# Fitting a minibinder to a Hymenobacter peptidase domain

A leucine on a target helix sits at the centre of this site, with binder side chains gathered around it. The target is a Peptidase M15C domain-containing protein from Hymenobacter, and the binder is a 65-residue helical miniprotein. Nobody measured binding here; every structure and outcome is a computed prediction.

Target sequence: MPVANLTLPRRPPTLSSKQATVQAARLGQAVLHLAAAYSQALNRWLGDPVLRLAGRPIITECYRSPERQNELYAQGRTRPGLIVTYKRGSESKHNLSPTPALDVAFLLADGSVSWSGLLLSKFARLMKAADARVVWGGDWAGFKDRPHFEVLLPAGPAGKGGDGRG

Starting binder: MTKEEATEVIIAVKAQTGAFAQPEVDDKITEIVDSSESAEEIIEKLEKLPGPYREVVELVKKAVA

Predicted complex (target, then binder):
């Protein structure tokens, strides 16, 4: 675009009511402290005039049912097709309900979606400030997954060791 | 200036100008920020970028000054 730096300020991106409904539903799938961390980070982002102009955080994925995961697992094993996953239902964090993981991207003013590493890194700092249990996929060694956020949960050690004490 | 402050200036440039709209440009700037330990290192690496990046570099330098 000639004069792509037009310097004309863009309006902050906003969600339609349909998009807002989808976002609320996805957030409602998440474990409570992940949802709270996301909500706090989002509020901080939208309260910042520069950040909200840069993009609007959106959840692109949260829950996937264990039943659907099992269907994908069966492919190439008990059903025809290629093997596409090594996780059965309930083995992926996305299969848990409430879900301890969500993926983030940014809606831009022109309606497109951005996976900008700069924006994801800034959002990650806000997420971690909101809850120290947040784990960001962008911090992972080797295969970074910058859209991914999860929370550390006790993996259900209630019966582990039958320690019987509290 | 801290690395965090320099990064926020870069985000402001992105937000206000659209200069980082192309994913390849965003990825390159992201790589420079991630691999740098200081604002000075970020600016030094930006200044070494070849011609296609010069508009972005000049915008950032102006915003930091």

That leucine is the target's Leu118. Initially, the binder meets it with Ile10 and Ile11 from helix 1, Phe20 from the following loop, and Ile29, Thr30 and Val33 from helix 2. Nearby, binder Glu4, Glu8 and Asp34 form salt bridges with target Arg125, Lys122 and Arg146, respectively.

Every swap is made in the template, meaning the best binder so far.

## Variant 1

With Glu8 to Asp, Gln16 to Glu and Thr30 to Glu, the binder is predicted to engage the target far less strongly than the template does. Originally, Thr30 rests on target Gly117 and hydrogen-bonds to the Leu118 backbone. A carboxylate may be costly to bury there, but the variant has no reliable pose, and no single swap can be blamed.

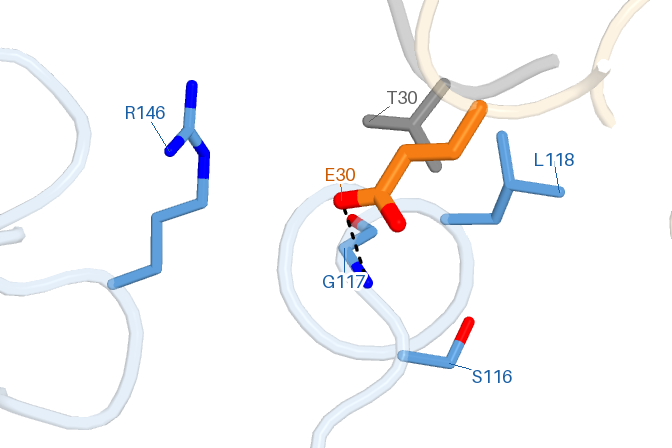
Thr30 to Glu, with the old side chain gray, the new one orange, and target residues including Gly117 and Leu118 blue. Throughout, dashed lines are the polar contacts of just the one model drawn; the text follows the consensus of the predictions, so the two can differ.

## Variant 2

Ala12 to Tyr with Thr30 to Tyr is flagged as probably tighter than the template. On helix 1, Ala12 only grazes target Val50, whereas Tyr12 lies against Asp48, Val50 and Leu51 and hydrogen-bonds to Asp48. On helix 2, Tyr30 gives up threonine's backbone hydrogen bond but covers target Gly117, Leu118 and Arg146.

The binder shifts, losing Glu4's salt bridge, while Ala15 leaves target Leu53 and Ala54 and gains a backbone hydrogen bond to Arg10. The rings' broader packing plausibly outweighs the losses. Both swaps enter the template.

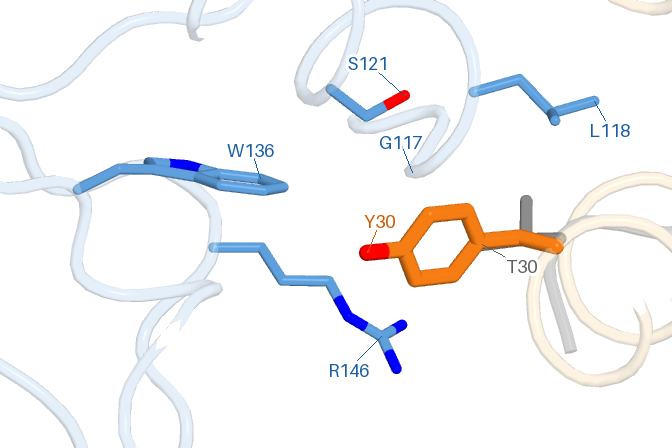
Thr30 to Tyr beside target Gly117, Leu118 and Arg146.

## Variant 3

Glu8 to Met, Lys14 to Phe and Gln16 to Lys make predicted binding much weaker. In the template, Glu8 pairs with target Lys122, and Lys14 lies along target Leu118 and Leu119. Removing the acid or crowding the leucines with a rigid ring could hurt, though no dependable pose shows which.

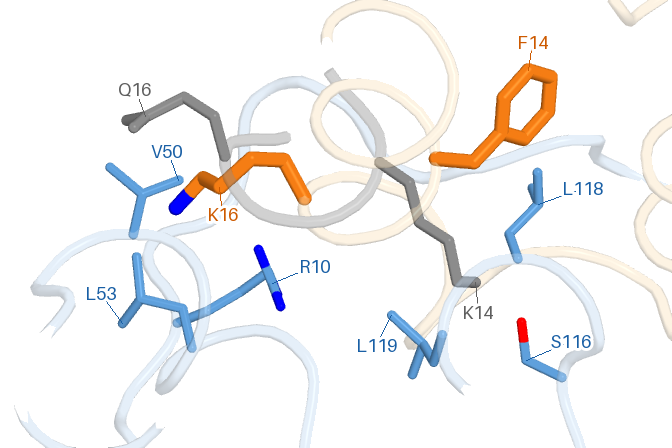
Gln16 to Lys and Lys14 to Phe, overlaid on the template pose, near target Arg10, Leu118 and Leu119.

## Variant 4

Tyr12 to Met, Gln16 to Ile and Tyr30 to Trp are expected to make a far looser binder. Methionine cannot reproduce Tyr12's hydrogen bond to target Asp48, and tryptophan may be too bulky against target Gly117. Both ideas are inferences, since the variant's placement is uncertain.

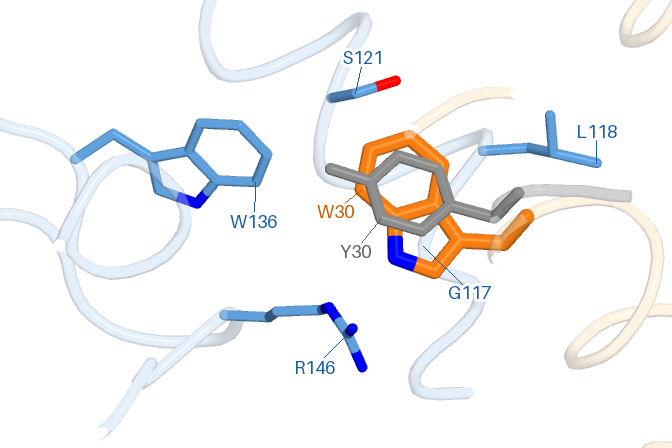
Tyr30 to Trp beside target Gly117, Trp136 and Arg146.

## Variant 5

Under Lys14 to Asp, Tyr30 to Trp and Asp34 to Asn, the modelled interface becomes much weaker, with no trustworthy pose. Lysine's long carbon chain can rest on target Leu118 and Leu119, whereas aspartate would bring charge close to them. Trp30 is again a suspect, while Asp34 has only a faint contact, with target Lys144, to lose.

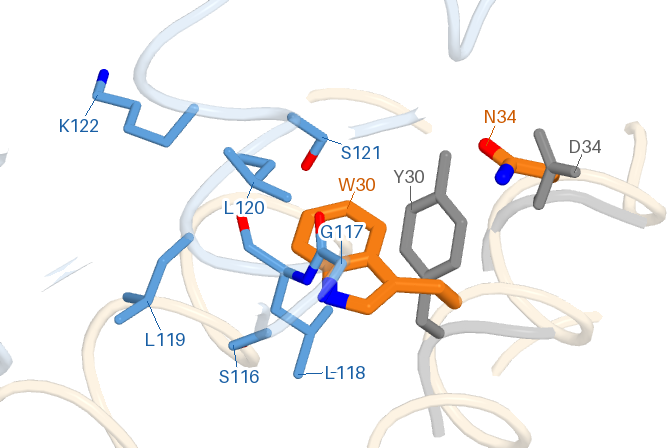
Tyr30 to Trp and Asp34 to Asn, overlaid on the template pose, near target Gly117 and Leu118.

## Variant 6

When Tyr12 to Val, Gln16 to Phe and Gln22 to Glu are applied, contact with the target is predicted to weaken. Val12 keeps target Val50 but loses Asp48 and Leu51. Phe16 trades a backbone hydrogen bond to target Arg10 for packing against Pro9 and Leu53, and loop position 22 stays uninvolved.

The pose shifts, restoring Glu4's salt bridge but drawing binder Ile11 and Lys14 off target Leu118. The gains apparently do not repay the lost packing.

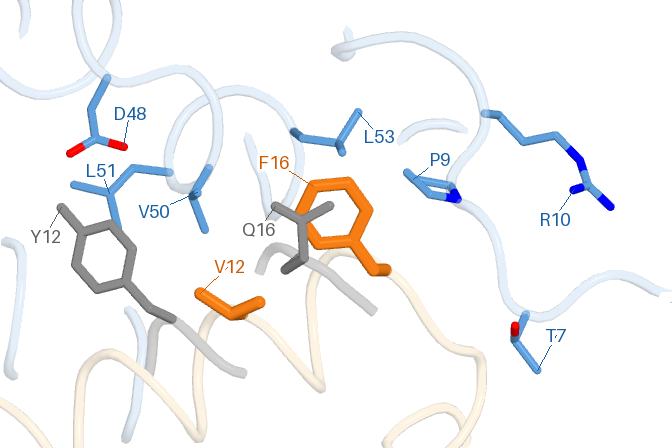
Gln16 to Phe and Tyr12 to Val near target Pro9, Val50 and Leu53.

## Variant 7

The variant with Glu8 to Lys, Ile10 to Phe and Asp26 to Gln is computed to engage the target far less strongly than the template. It finds no settled pose, but the old contacts suggest reasons. Lys8 would face a like charge in target Lys122, Phe10 could crowd target Leu118, and Gln26 might overreach target Ser116, Asp26's hydrogen-bond partner.

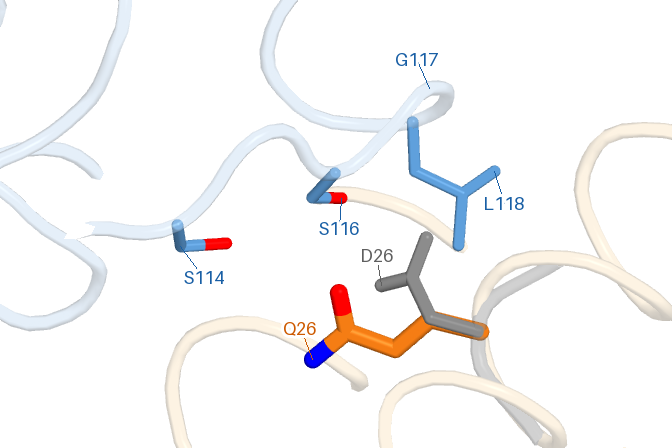
Asp26 to Gln, overlaid on the template pose, near target Ser116.

## Variant 8

Gln22 to Glu with Asp26 to Tyr is flagged by the prediction as probably far looser, with its placement unresolved. Gln22 has no lasting target contact, so suspicion falls on position 26. A large ring probably cannot mimic the compact aspartate's fit against target Ser116.

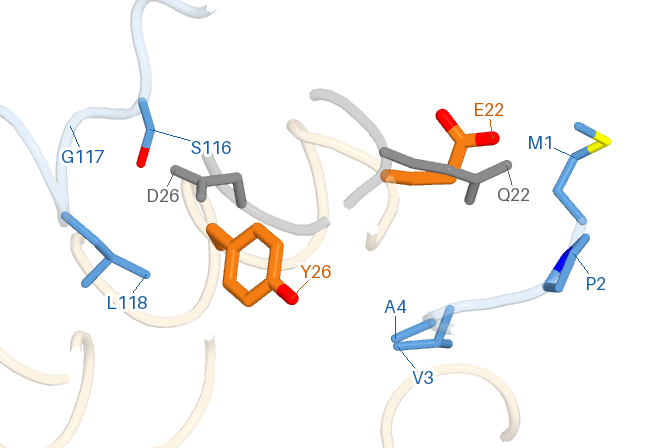
Asp26 to Tyr and Gln22 to Glu, overlaid on the template pose, with target Val3 and Ser116.

## Variant 9

Tyr12 to Ala, Gln22 to Asn and Pro50 to Asn make computed binding much weaker. Alanine removes the ring that covers target Asp48, Val50 and Leu51. Neither binder loop residue holds the target, although losing proline could loosen the binder's own fold. Without a credible pose, these effects remain conjecture.

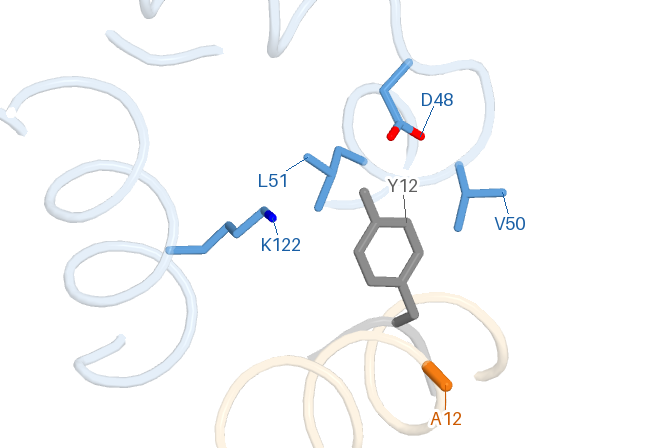
Tyr12 to Ala, overlaid on the template pose, near target Asp48, Val50 and Leu51.

## Variant 10

Ala15 to Trp, Thr17 to Tyr and Asp26 to His are expected to give a far looser binder, and no clear pose emerges. Ala15 sits against target Val50 and Leu51, probably leaving little room for tryptophan. His26 may also disturb the hydrogen bond to target Ser116, while Thr17 is only marginally involved.

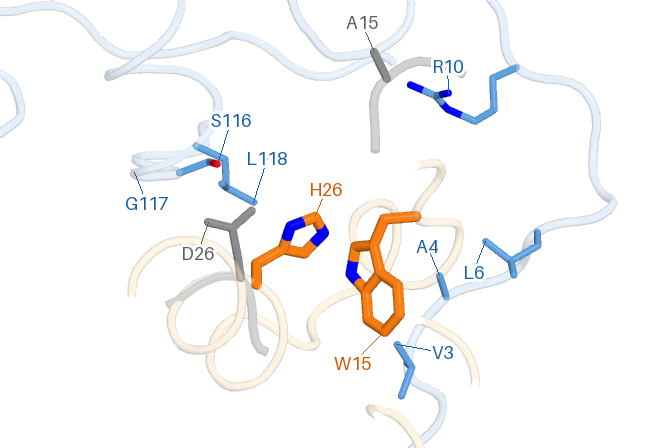
Ala15 to Trp and Asp26 to His, overlaid on the template pose, with target Arg10 and Ser116.

## Variant 11

Under Thr17 to Asn, Val56 to Ala and Leu59 to Arg, the predicted interface becomes much weaker and the pose doubtful. The contacts do not explain this: Thr17 merely brushes target Arg10, and the helix 4 residues make no steady contact. Damage to the binder's internal packing is one possibility.

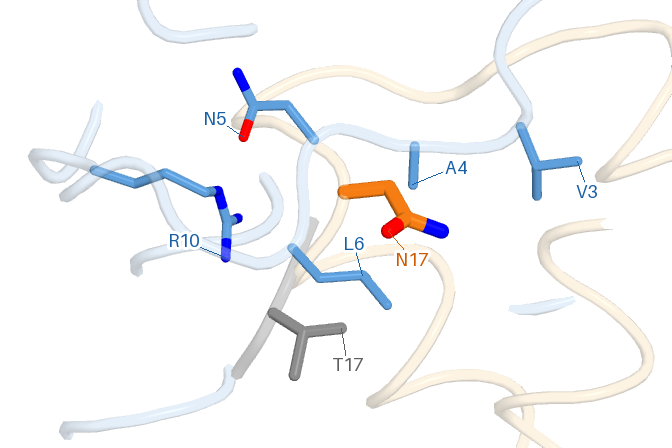
Thr17 to Asn, overlaid on the template pose, near target Leu6 and Arg10.

## Variant 12

With Ala15 to Tyr and Tyr30 to His, contact is expected to weaken sharply. A ring again replaces the snug Ala15, while histidine offers less surface than tyrosine to target Leu118 and Arg146. Either could explain why the binder cannot be placed reliably.

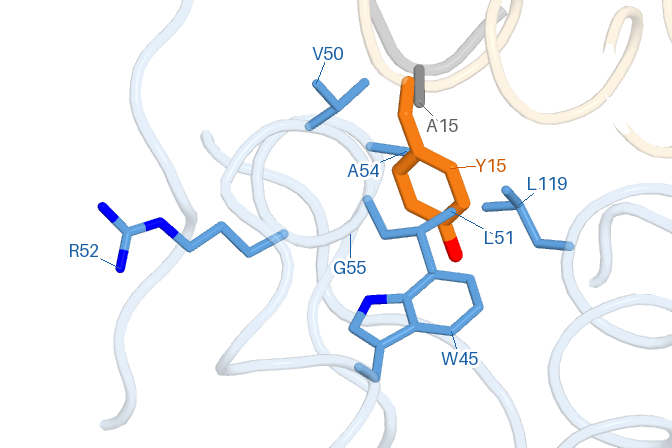
Ala15 to Tyr, overlaid on the template pose, near target Val50, Leu51 and Ala54.

## Variant 13

Carrying Ile11 to Phe, Tyr12 to Ala and Gln22 to Asp, the binder is predicted to engage far less strongly than the template. Ile11 nestles against target Leu118 and Lys122, where phenylalanine may not fit, and Tyr12's ring disappears too. No convincing pose is available to check either explanation.

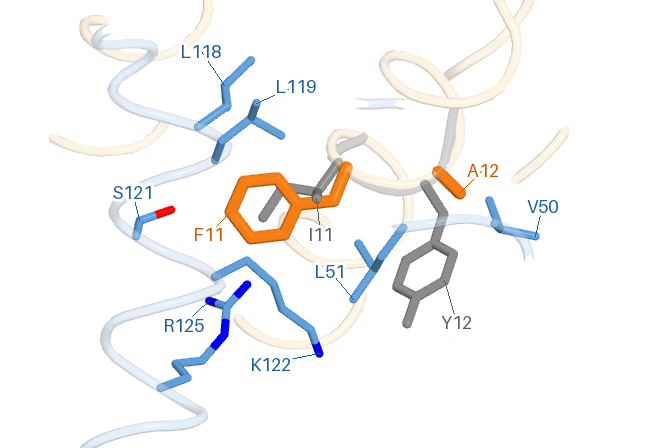
Ile11 to Phe and Tyr12 to Ala, overlaid on the template pose, near target Val50, Leu118 and Lys122.

## Variant 14

Glu8 to Asp, Lys14 to Met and Gln16 to Glu are together predicted to bind more tightly than the template. Asp8 keeps the salt bridge to target Lys122, and Met14 gives target Leu118 a flexible, uncharged neighbour. Glu16 loses the backbone hydrogen bond to target Arg10 and only skims the surface.

As the binder shifts, Glu4 regains target Arg125 and Ala15 returns to target Leu53 and Ala54. Meanwhile, Ile10 and Ile11 leave target Leu118, and Tyr12 loses its hydrogen bond. All three swaps enter the template. Asp8 and Glu16 also appear in variant 1, which points to Glu30 as the trouble there, although the backgrounds differ.

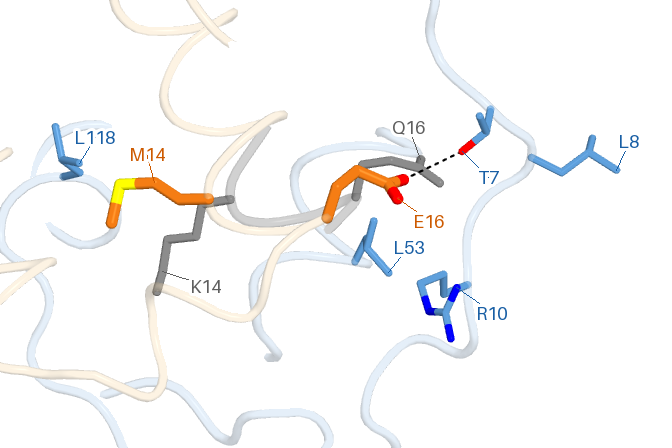
Lys14 to Met and Gln16 to Glu near target Arg10 and Leu118, with the old binder overlaid on the new pose.

## Variant 15

Tyr12 to Lys and Ala63 to Lys leave predicted binding about the same. Tyr12 now packs only against target Val50, a job lysine's carbon chain also does. Position 63 stays off the interface, and a shift lets binder Asp34 pair with target Arg146. The template stays.

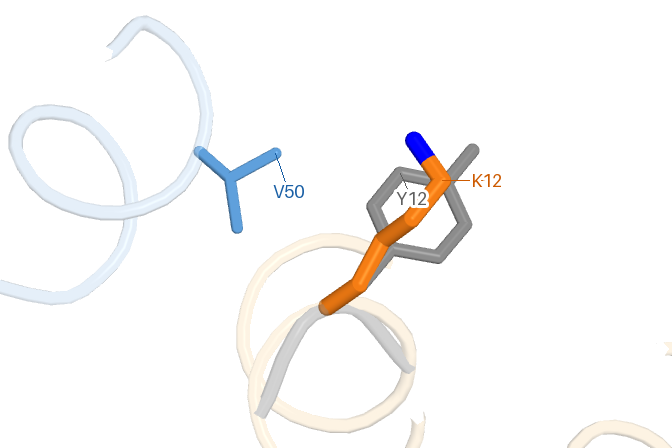
Tyr12 to Lys beside target Val50, with the old binder overlaid on the new pose.

## Variant 16

Glu4 to Tyr, Val64 to Met and Ala65 to Val are expected to make the binder neither tighter nor looser. Tyr4 leans on target Arg125, replacing salt bridges to Lys122 and Arg125, while a shift brings binder Ile29 onto target Leu118. Packing may offset the lost charge pairs. The terminal swaps make no lasting contact, and nothing is carried forward.

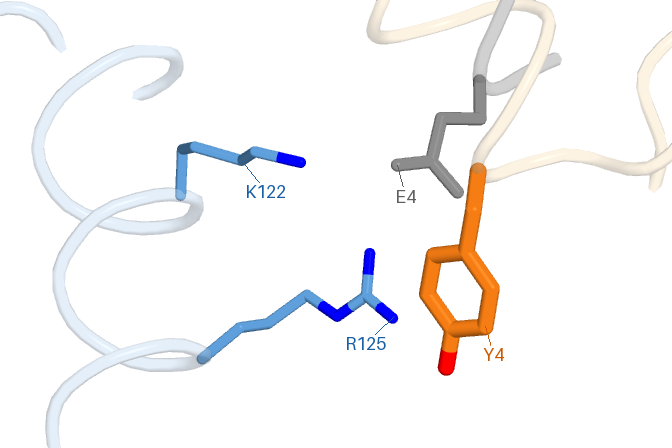
Glu4 to Tyr beside target Lys122 and Arg125.

## Variant 17

Under Glu4 to Asp, Tyr12 to Lys and Ala21 to Leu, the modelled interface becomes stronger. In the binder's loop, Ala21 scarcely reaches target Leu108 and Asp110, but leucine packs against both. Asp4 pairs with target Arg125 though no longer Lys122, and Lys12 keeps target Val50.

In the shifted pose, Asp8 also bridges to target Arg125, Ile11 and Ile29 settle on target Leu118, and Phe20 leaves target Leu108. Lys12 looks neutral in variant 15, so Leu21 or Asp4 is the likelier contributor. All three enter the template.

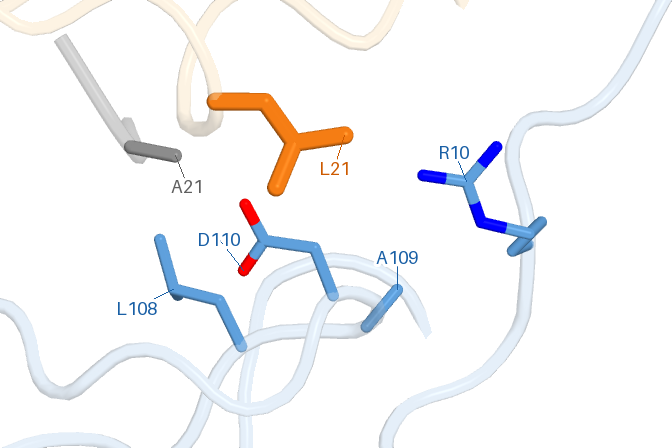
Ala21 to Leu beside target Leu108 and Asp110.

## Variant 18

When Asp26 to Pro, Tyr30 to Met and Asp34 to Glu are applied, contact is predicted to weaken greatly. Pro26 loses the hydrogen bond to target Ser116 and may strain helix 2. Met30 still covers target Gly117 and Leu118 but lacks the packing and hydrogen bond that Tyr30 now makes with Arg146. Glu34 preserves the salt bridge to that arginine, so the other swaps look more responsible.

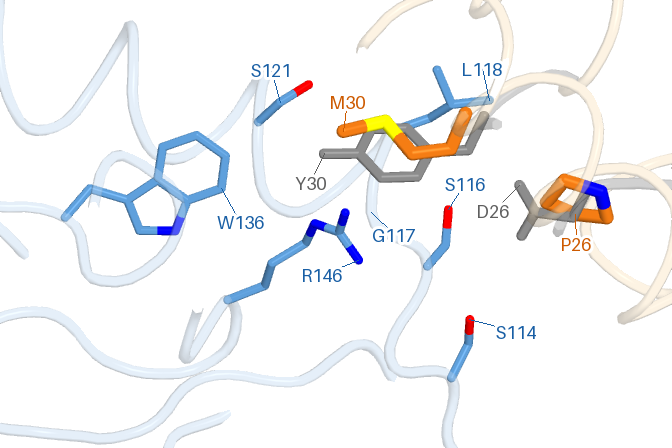
Tyr30 to Met and Asp26 to Pro near target Ser116, Leu118 and Arg146.

## Variant 19

With Lys12 to Ala, Leu21 to Ile and Ile29 to Met, the binder is computed to engage about as strongly as the template. Ile21 keeps target Leu108 and Asp110, while Ala12 and Met29 nearly lose target Val50 and Leu118, respectively. Binder Phe20 regains target Leu108, perhaps compensating. The template stays.

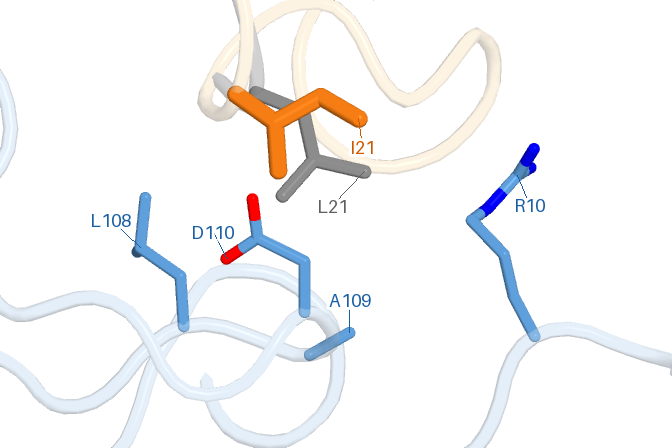
Leu21 to Ile beside target Leu108 and Asp110.

## What this target wants

The best design is variant 17, which builds on variants 2 and 14 and is predicted to bind far better than the start, in a confidently modelled pose.

Final binder: MTKDEATDVIIKVMAETGAFLQPEVDDKIYEIVDSSESAEEIIEKLEKLPGPYREVVELVKKAVA

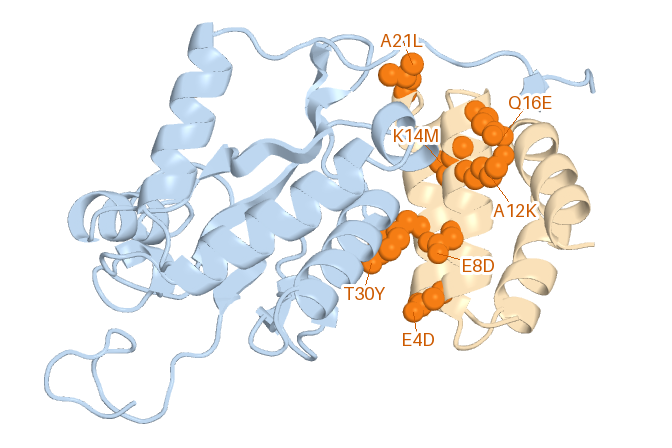
The final complex, with the target pale blue, the binder pale orange, and side chains that differ from the start as orange spheres.

The predictions favor a hydrophobic collar around target Leu118, made of binder Ile11, Met14, Phe20, Ile29, Tyr30 and Val33. Beside it, they favor a compact hydrogen-bonding Asp26 for target Ser116, a small Ala15 against target Leu53 and Ala54, and leucine or isoleucine at position 21 for target Leu108.

Acids at binder positions 4 and 8 suit target Lys122 and Arg125, though tyrosine at 4 is tolerated. Target Arg146 is served by binder Asp34 and by Tyr30's packing and hydrogen bond. Position 12 appears to benefit from tyrosine in the earlier pose but is permissive in the later ones.

The predictions argue against rings at positions 11 and 15, removing the acid at 8, and replacing Asp26 or Tyr30. Each warning is an inference, because these swaps always come alongside others.